The target was the DUF4878 domain-containing protein from Halonotius.

Target sequence: MRRRQILTASAMAMAGLAGCTGGDSTNEADTEGSPVVTTVEEFYTTLYENNDIEGANAMYHPDTESREMRPSDFEPFGGIESIKATIVSTEVVSQTDSTAEVHVEVTYNTPLGSATNEDWLTMRTNDGEWFVDYYLSDEARSDMSQAEIEEVMNQS

Starting binder sequence: PSDEERARELLDEYIDAYDDPAEILSLFLEEAKEYFSPDLIVHVMFDFPIYSLTPAYERRIRRRQ

Here is the predicted structure of the unmutated complex.
Amino acid sequence: MRRRQILTASAMAMAGLAGCTGGDSTNEADTEGSPVVTTVEEFYTTLYENNDIEGANAMYHPDTESREMRPSDFEPFGGIESIKATIVSTEVVSQTDSTAEVHVEVTYNTPLGSATNEDWLTMRTNDGEWFVDYYLSDEARSDMSQAEIEEVMNQS
Amino acid sequence: PSDEERARELLDEYIDAYDDPAEILSLFLEEAKEYFSPDLIVHVMFDFPIYSLTPAYERRIRRRQ
């Protein structure tokens, strides 16, 4: 009979876990499974796994100023069914009871090639449910200067 | 300049010349294929705000023209 060493479990508990308290202090665990993160993940799944542009559009907040996505928006990439999006990481950058900003590192795979990009989703609640307000690339978010952000916010 | 900078400058030329995001990306892609790696092209295309058609984006396009 081979001995199962309890020492291995003890060594892990003594050195690595106690020093890190990773499970207790890890924001990734607190972010994982949060309602807003779940909504973001469902948005990517709906759009890029299910190829359901109408379903993804239905996830926009009712008062969004974002335009609806159309099949033609994806044609330069070979159409929506040709795009695979794999979430590498999701981080809630800020959150209130009714708004959130979520950074998503995502790998896009297409017939043209693949790349890992940074996306930003601005989220807003409606009747206690999370919706997408803006779905932005890093370039688009950078182009929304503070003055432009304030102008959009004042129009709402 | 880096290849990424050159690719973004090329895309900006099409943004300045055309109004339709899908047309911009299609024309950029046809030219960019001659000079840049496929993965860089995809990176730049997805970093363009086609999937985030907002009033702020449309105001940016108008200012560039």

Every structure and binding effect described here came from computation, and none from experiment.

## Mutant 1: Asp47Leu

We began with Asp47Leu, in the binder's third helix, and predicted affinity hardly moved. The aspartate had rested against target Glu139 and hydrogen-bonded through its backbone to target Ser137. Leucine lost the Glu139 contact but kept the bond, which needed no particular side chain. The starting design remained the incumbent, our best so far and the basis for the next mutant.

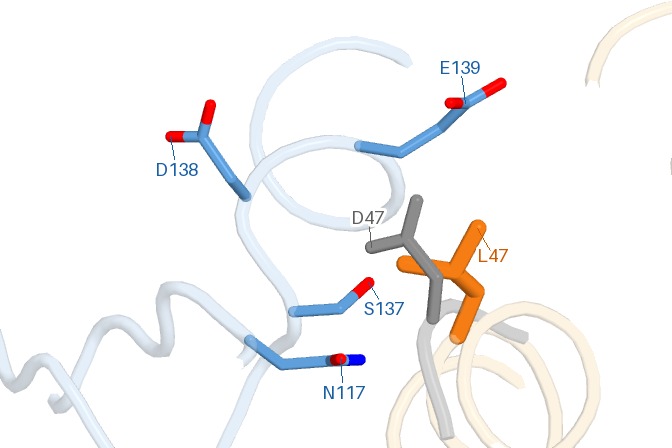
Asp47Leu near target Ser137, Asp138 and Glu139, with the old side chain in gray, the new one in orange and target residues in blue. Throughout, dashed lines are the polar contacts of just the one model drawn; some don't hold up in repeat predictions, and the text doesn't count them.

## Mutant 2: Asp39Gln + Phe48Gln

Asp39Gln + Phe48Gln, in the same helix, left predicted affinity about level. Binder Asp39 had leaned on target Ser114 and hydrogen-bonded to its backbone, whereas Gln39 lay against target Ala115. Phe48 had no consistent partner, and Gln48 only grazed target Ser137. A backbone bond between binder Leu53 and target Arg67 also disappeared. Neither mutation was kept.

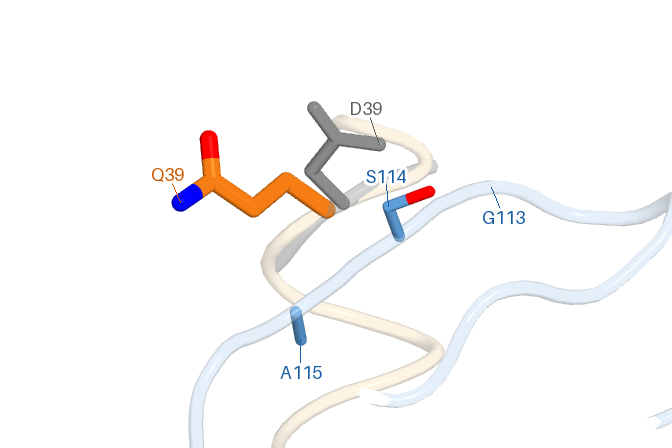
Asp39Gln beside target Gly113, Ser114 and Ala115.

## Mutant 3: Pro38Ala + Phe46Met

With Pro38Ala + Phe46Met, again in the third helix, predicted affinity was much the same, so the incumbent stayed. Proline and alanine alike merely brushed target Leu112. Binder Phe46 had nestled among target Phe77, Ile83, Tyr108 and Thr110, and methionine kept all but Thr110. Its flexible, nonpolar chain seemed a reasonable fit for this largely hydrophobic patch.

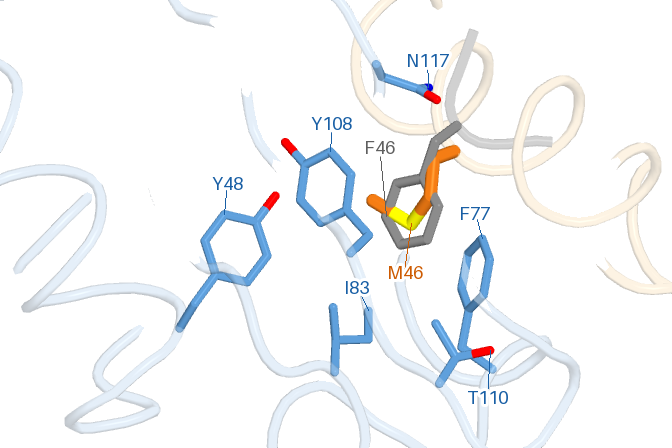
Phe46Met among target Phe77, Ile83, Tyr108 and Thr110.

## Mutant 4: Asp47Lys

Asp47Lys reversed a charge on the binder without appreciably changing predicted affinity. Lysine retained the backbone bond to target Ser137, leaned on that serine instead of Glu139, and formed a salt bridge with target Asp138. A positive charge suited these acidic neighbours, but the cost of shedding water may have offset the attraction. It was not carried forward.

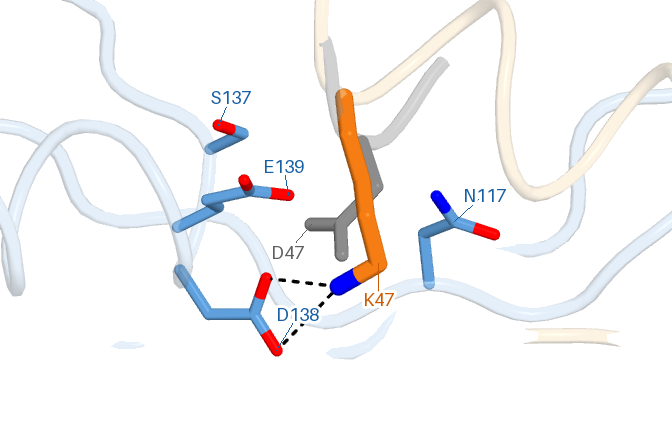
Asp47Lys with target Ser137, Asp138 and Glu139.

## Mutant 5: Ser26Asn + Phe46Met

Next came Ser26Asn + Phe46Met, and predicted affinity held steady. In the binder's second helix, Asn26 settled against target Pro76, which serine had scarcely reached. Met46 stayed on target Phe77 and Tyr108 but gave up Ile83 and Thr110. These effects could have cancelled, or each could have been negligible. The incumbent was unchanged.

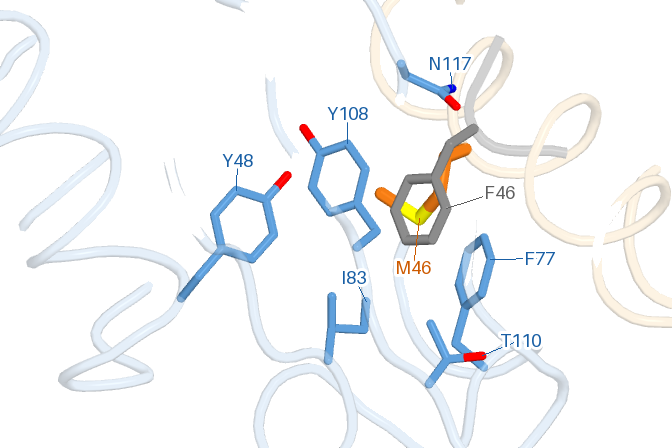
Phe46Met shown with target Phe77, Ile83, Tyr108 and Thr110.

## Mutant 6: Ala56Glu

Ala56Glu, in the binder's fourth helix, made no real difference to predicted affinity and was set aside. Both side chains only skimmed target Met144, suggesting a peripheral position with room for a charge. Elsewhere, binder Asp20 picked up a salt bridge with target Arg70, without evident benefit.

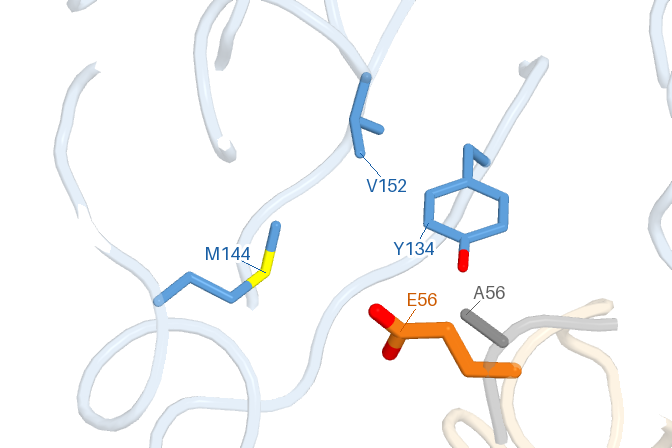
Ala56Glu near target Tyr134, Met144 and Val152.

## Mutant 7: Pro38Phe

After Pro38Phe, predicted affinity stayed close to the incumbent's. The aromatic ring offered more hydrophobic surface, yet like proline it made only glancing contact with target Leu112, so presumably little of that surface was buried. The bridge from binder Asp20 to target Arg70 appeared here too. Proline was retained.

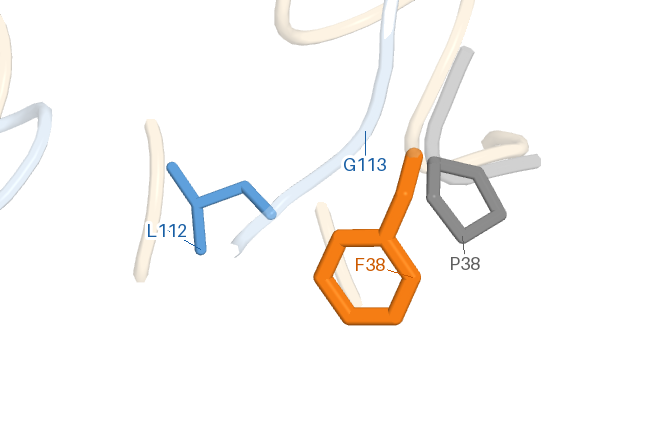
Pro38Phe beside target Leu112 and Gly113.

## Mutant 8: Phe46His

Phe46His exchanged one ring for another, and predicted affinity fell. Histidine still met target Phe77 and Tyr108, and even hydrogen-bonded to the tyrosine, but lost target Ile83 and Thr110. Methionine had lost those same contacts in mutant 5 with no net penalty, so the likelier problem was histidine's polarity in a greasy patch. The incumbent kept its phenylalanine.

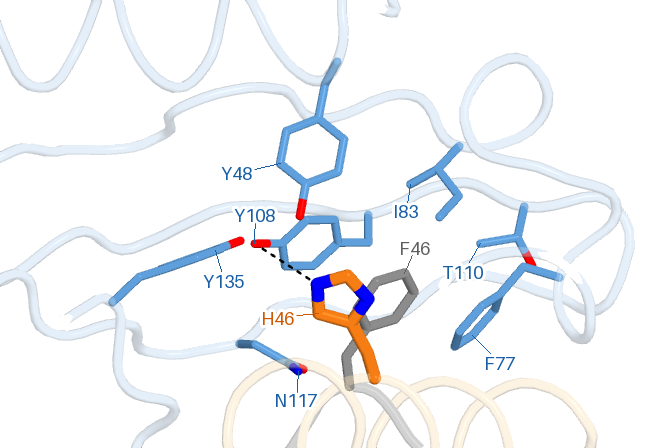
Phe46His amid target Phe77, Ile83, Tyr108 and Thr110.

## Mutant 9: Arg8Lys + His43Lys

Arg8Lys + His43Lys, in the binder's first and third helices, was roughly neutral for predicted affinity. Lys8 preserved the positive charge and the salt bridge to target Glu139. Lys43 kept the contact with target Ala115 and the backbone bond to target Asn117, but lost histidine's packing and side-chain hydrogen bond with that asparagine. The pair went no further.

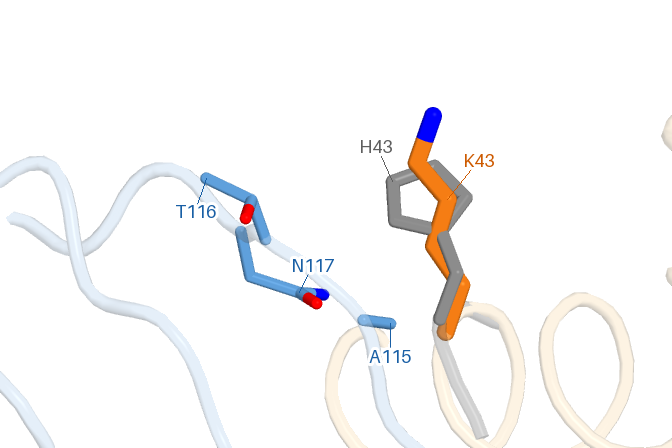
His43Lys alongside target Ala115, Thr116 and Asn117.

## Mutant 10: Phe48Trp

For Phe48Trp, predicted affinity was essentially unchanged. Phenylalanine had found no lasting contact, and the larger tryptophan just reached target Ser137, so extra bulk here apparently offered little. The backbone bond from binder Leu53 to target Arg67 was lost, as in mutant 2. The incumbent stood.

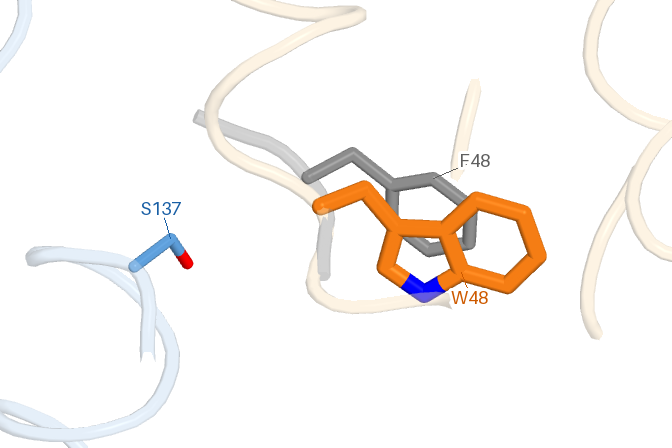
Phe48Trp near target Ser137.

## Mutant 11: Val42Ile

Val42Ile added a carbon in the binder's third helix and left predicted affinity about where it was. Valine had covered target Leu112, Gly113 and Ser114, and isoleucine extended that reach to Thr110. Meanwhile, binder Met45 came away from target Leu112, so the mutation may simply have redistributed the packing. Valine stayed.

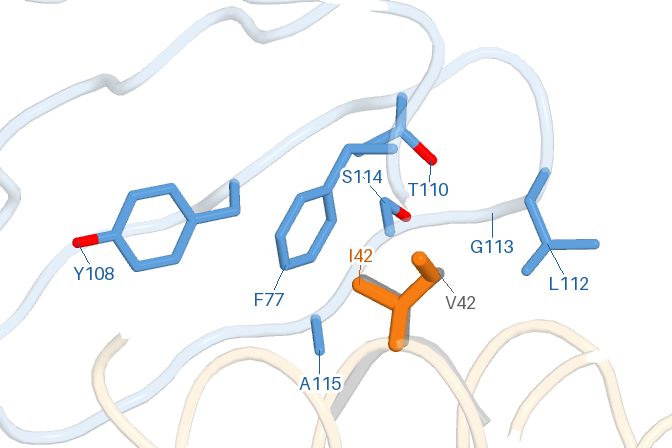
Val42Ile with target Thr110, Leu112, Gly113 and Ser114.

## Mutant 12: Ile50Val

Ile50Val removed a carbon farther along that helix, and predicted affinity rose. Isoleucine had made no persistent contact, whereas valine sat against the target strand carrying Tyr135, Leu136 and Ser137. The binder shifted on the target, and its Leu53 stopped packing against target Arg67. In this sequence, the smaller side chain may have helped the helix settle onto the strand. This mutant became the incumbent.

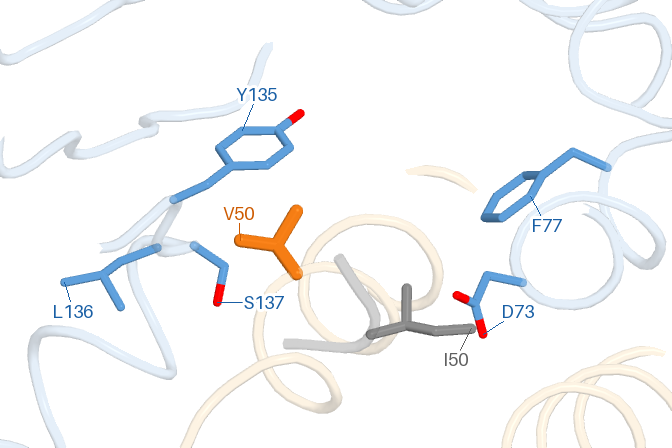
Ile50Val beside target Tyr135, Leu136 and Ser137.

## Mutant 13: His43Gly + Ser52Tyr

Made in the new incumbent's third helix, His43Gly + Ser52Tyr lowered predicted affinity. Glycine kept the backbone bond to target Asn117 but lost the side-chain bond, along with the packing against target Ala115 and Asn117. Binder Ser52 had bonded through its backbone to target Arg67, which Tyr52 hardly met, and the binder moved. Glycine also tends to loosen helices, but either mutation could have been responsible. Both were discarded.

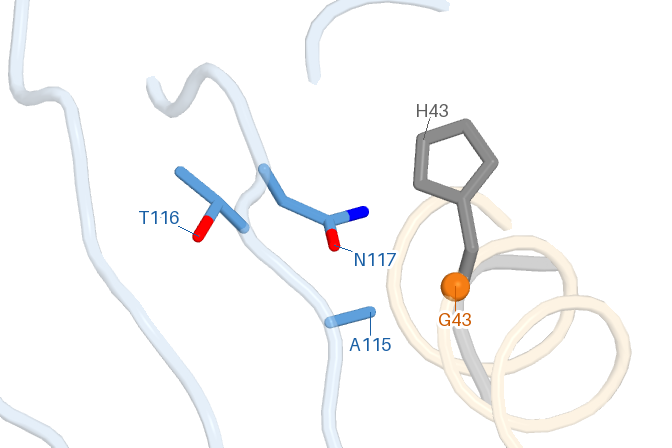
His43Gly next to target Ala115, Thr116 and Asn117.

## Mutant 14: Leu25Lys

With Leu25Lys, in the binder's second helix, predicted affinity fell sharply. Leucine had lain across target Pro76 and Phe77, while lysine held only Pro76. The binder repositioned, separating its Ala22, Met45 and Tyr51 from target Pro76, Leu112 and Asp143, respectively. New contacts, from binder Leu29 to target Pro76 and from binder Pro38 and Ile41 to target Leu112, did not compensate. A charge was probably costly against this nonpolar surface, and leucine was retained.

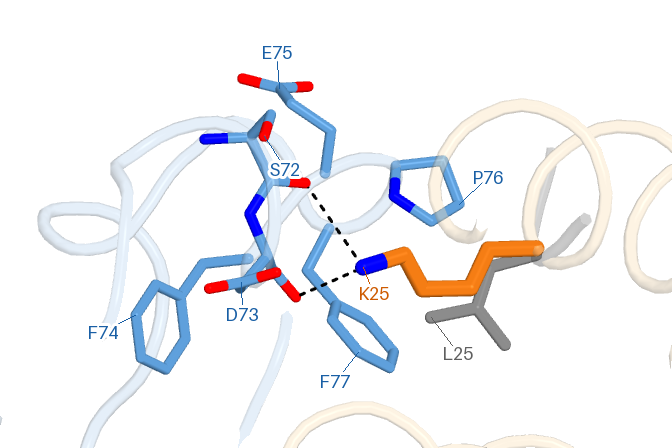
Leu25Lys near target Glu75, Pro76 and Phe77.

## Mutant 15: Phe46Met + Pro49Leu

Phe46Met + Pro49Leu, both in the third helix, raised predicted affinity. Met46 kept target Phe77 and Tyr108 while releasing Ile83 and Thr110. Binder Pro49 had contacted target Phe77, and leucine reached Phe74 as well. Binder Arg8, Val42 and Leu53 gained packing with target Glu139, Ala115 and Tyr135, respectively, while binder Leu25, Asp47 and Tyr51 lost it with target Phe77, Glu139 and Asp143.

Leucine plausibly covered the aromatic patch better and suited a helix better than proline. However, neither mutation was tested alone, so the credit belonged to the pair, which joined Val50 in the new incumbent.

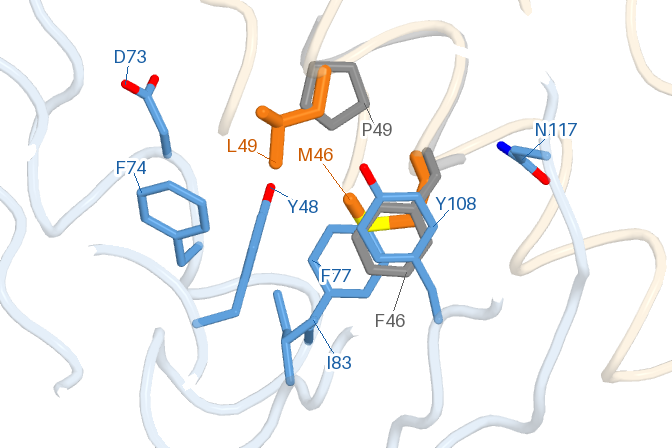
Phe46Met + Pro49Leu among target Phe74, Phe77, Ile83 and Tyr108.

## Mutant 16: Met46Ile

Met46Ile had little effect on predicted affinity. Like methionine, isoleucine rested on target Phe77 and Tyr108, consistent with a site that accepted several hydrophobic shapes. Binder Leu25 regained target Phe77, binder Leu49 traded Phe77 for target Asp73, and binder His43 lost its backbone bond to target Asn117. Methionine remained.

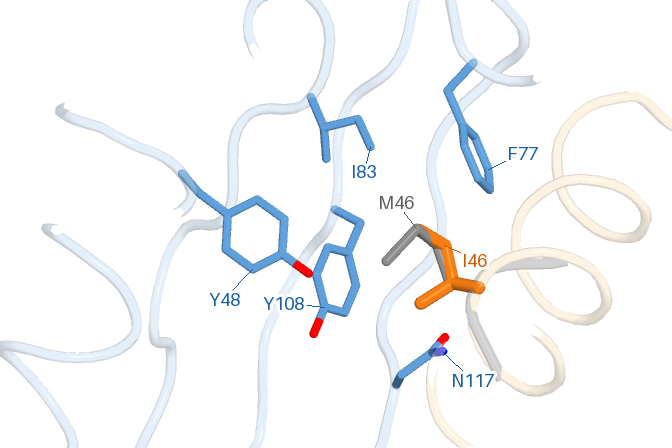
Met46Ile with target Phe77, Ile83 and Tyr108.

## Mutant 17: Leu53Phe

Leu53Phe, late in the third helix, roughly matched the incumbent in predicted affinity. Phenylalanine preserved the backbone bond to target Arg67 and the contacts with target Met69 and Tyr135, and added packing against Arg67 and Asp73. Other contacts formed too, including binder Ala56 with target Met144, but binder Met45 left target Pro76 and binder Leu49 left target Phe77. Gains and losses may have balanced, and the mutation was not adopted.

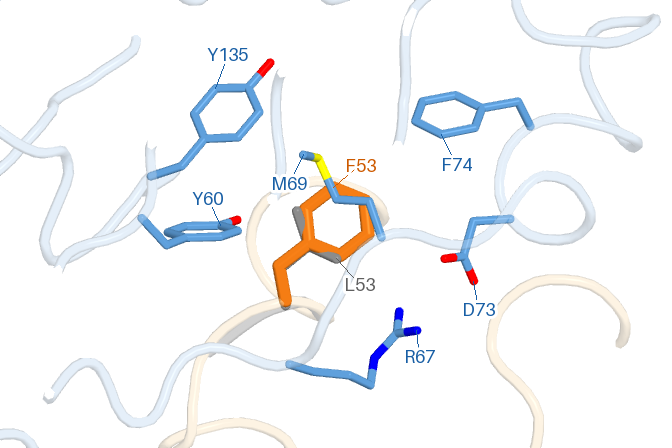
Leu53Phe amid target Arg67, Met69, Asp73 and Tyr135.

## Mutant 18: Val50Ile

Val50Ile restored the binder's original residue, and predicted affinity barely changed. Isoleucine now lay against target Tyr135, Leu136 and Ser137 just as valine had, and binder Arg59 gained a salt bridge with target Glu151. Valine's earlier advantage therefore seemed to depend on the surrounding sequence: with Met46 and Leu49 present, either side chain could reach the strand. The incumbent kept valine.

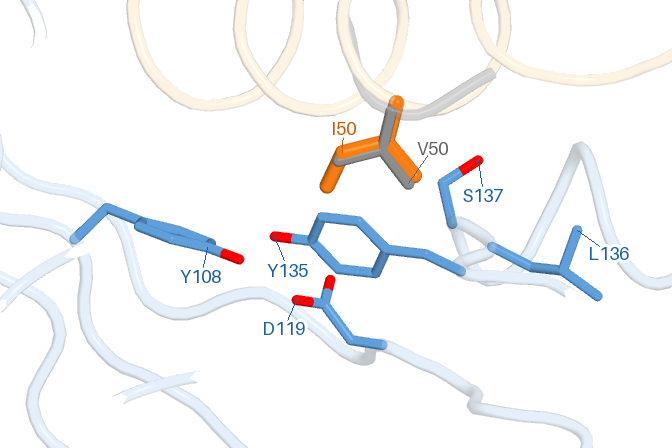
Val50Ile alongside target Tyr135, Leu136 and Ser137.

## What the predictions favored

The best design overall was mutant 15, carrying Phe46Met + Pro49Leu + Ile50Val. Its predicted affinity was far above the starting binder's, and its interface was modelled with confidence.

Final binder sequence: PSDEERARELLDEYIDAYDDPAEILSLFLEEAKEYFSPDLIVHVMMDFLVYSLTPAYERRIRRRQ

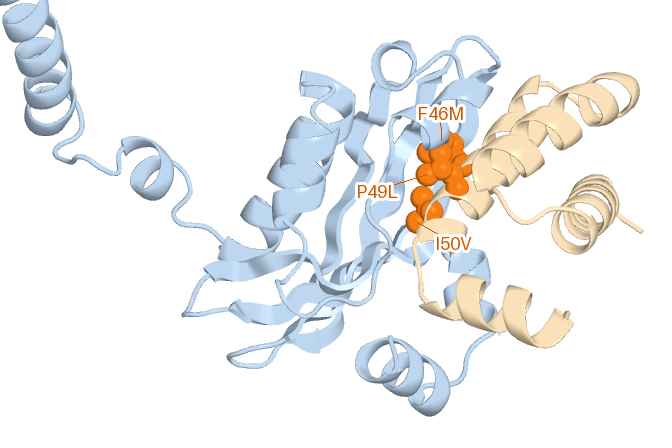
The whole final complex, with the target in pale blue, the binder in pale orange and the side chains that differ from the start as orange spheres.

The predictions favored a hydrophobic face on the binder's third helix. Its Met45, Met46 and Leu49 gathered around target Phe77 and reached the neighbouring Pro76, Tyr108 and Phe74. Position 46 accepted phenylalanine, methionine or isoleucine, and leucine at 49 was favored together with Met46. A branched nonpolar residue at 50 suited the target strand from Tyr135 to Ser137. Valine or isoleucine served at 42, beside target Leu112, and leucine or phenylalanine at 53, over target Met69 and Tyr135. From the second helix, nonpolar Leu25 covered target Pro76.

Polar contacts surrounded this core. Binder Arg8 and Asp20 formed salt bridges with target Glu139 and Arg70, binder Asp39 and His43 hydrogen-bonded to target Ser114 and Asn117, and binder Ser52 and Leu53 to target Arg67. Several tolerated change, as lysines at 8 and 43 showed.

The predictions argued most strongly against a charge like lysine's at binder position 25, and also against a polar ring at 46 and the combination of Gly43 with Tyr52. Extra bulk at 38 or 48 and new charges at 47 or 56 brought no clear gain. Above all, they favored nonpolar side chains seated on the target's aromatic patch and nearby strand, with charges kept to the rim.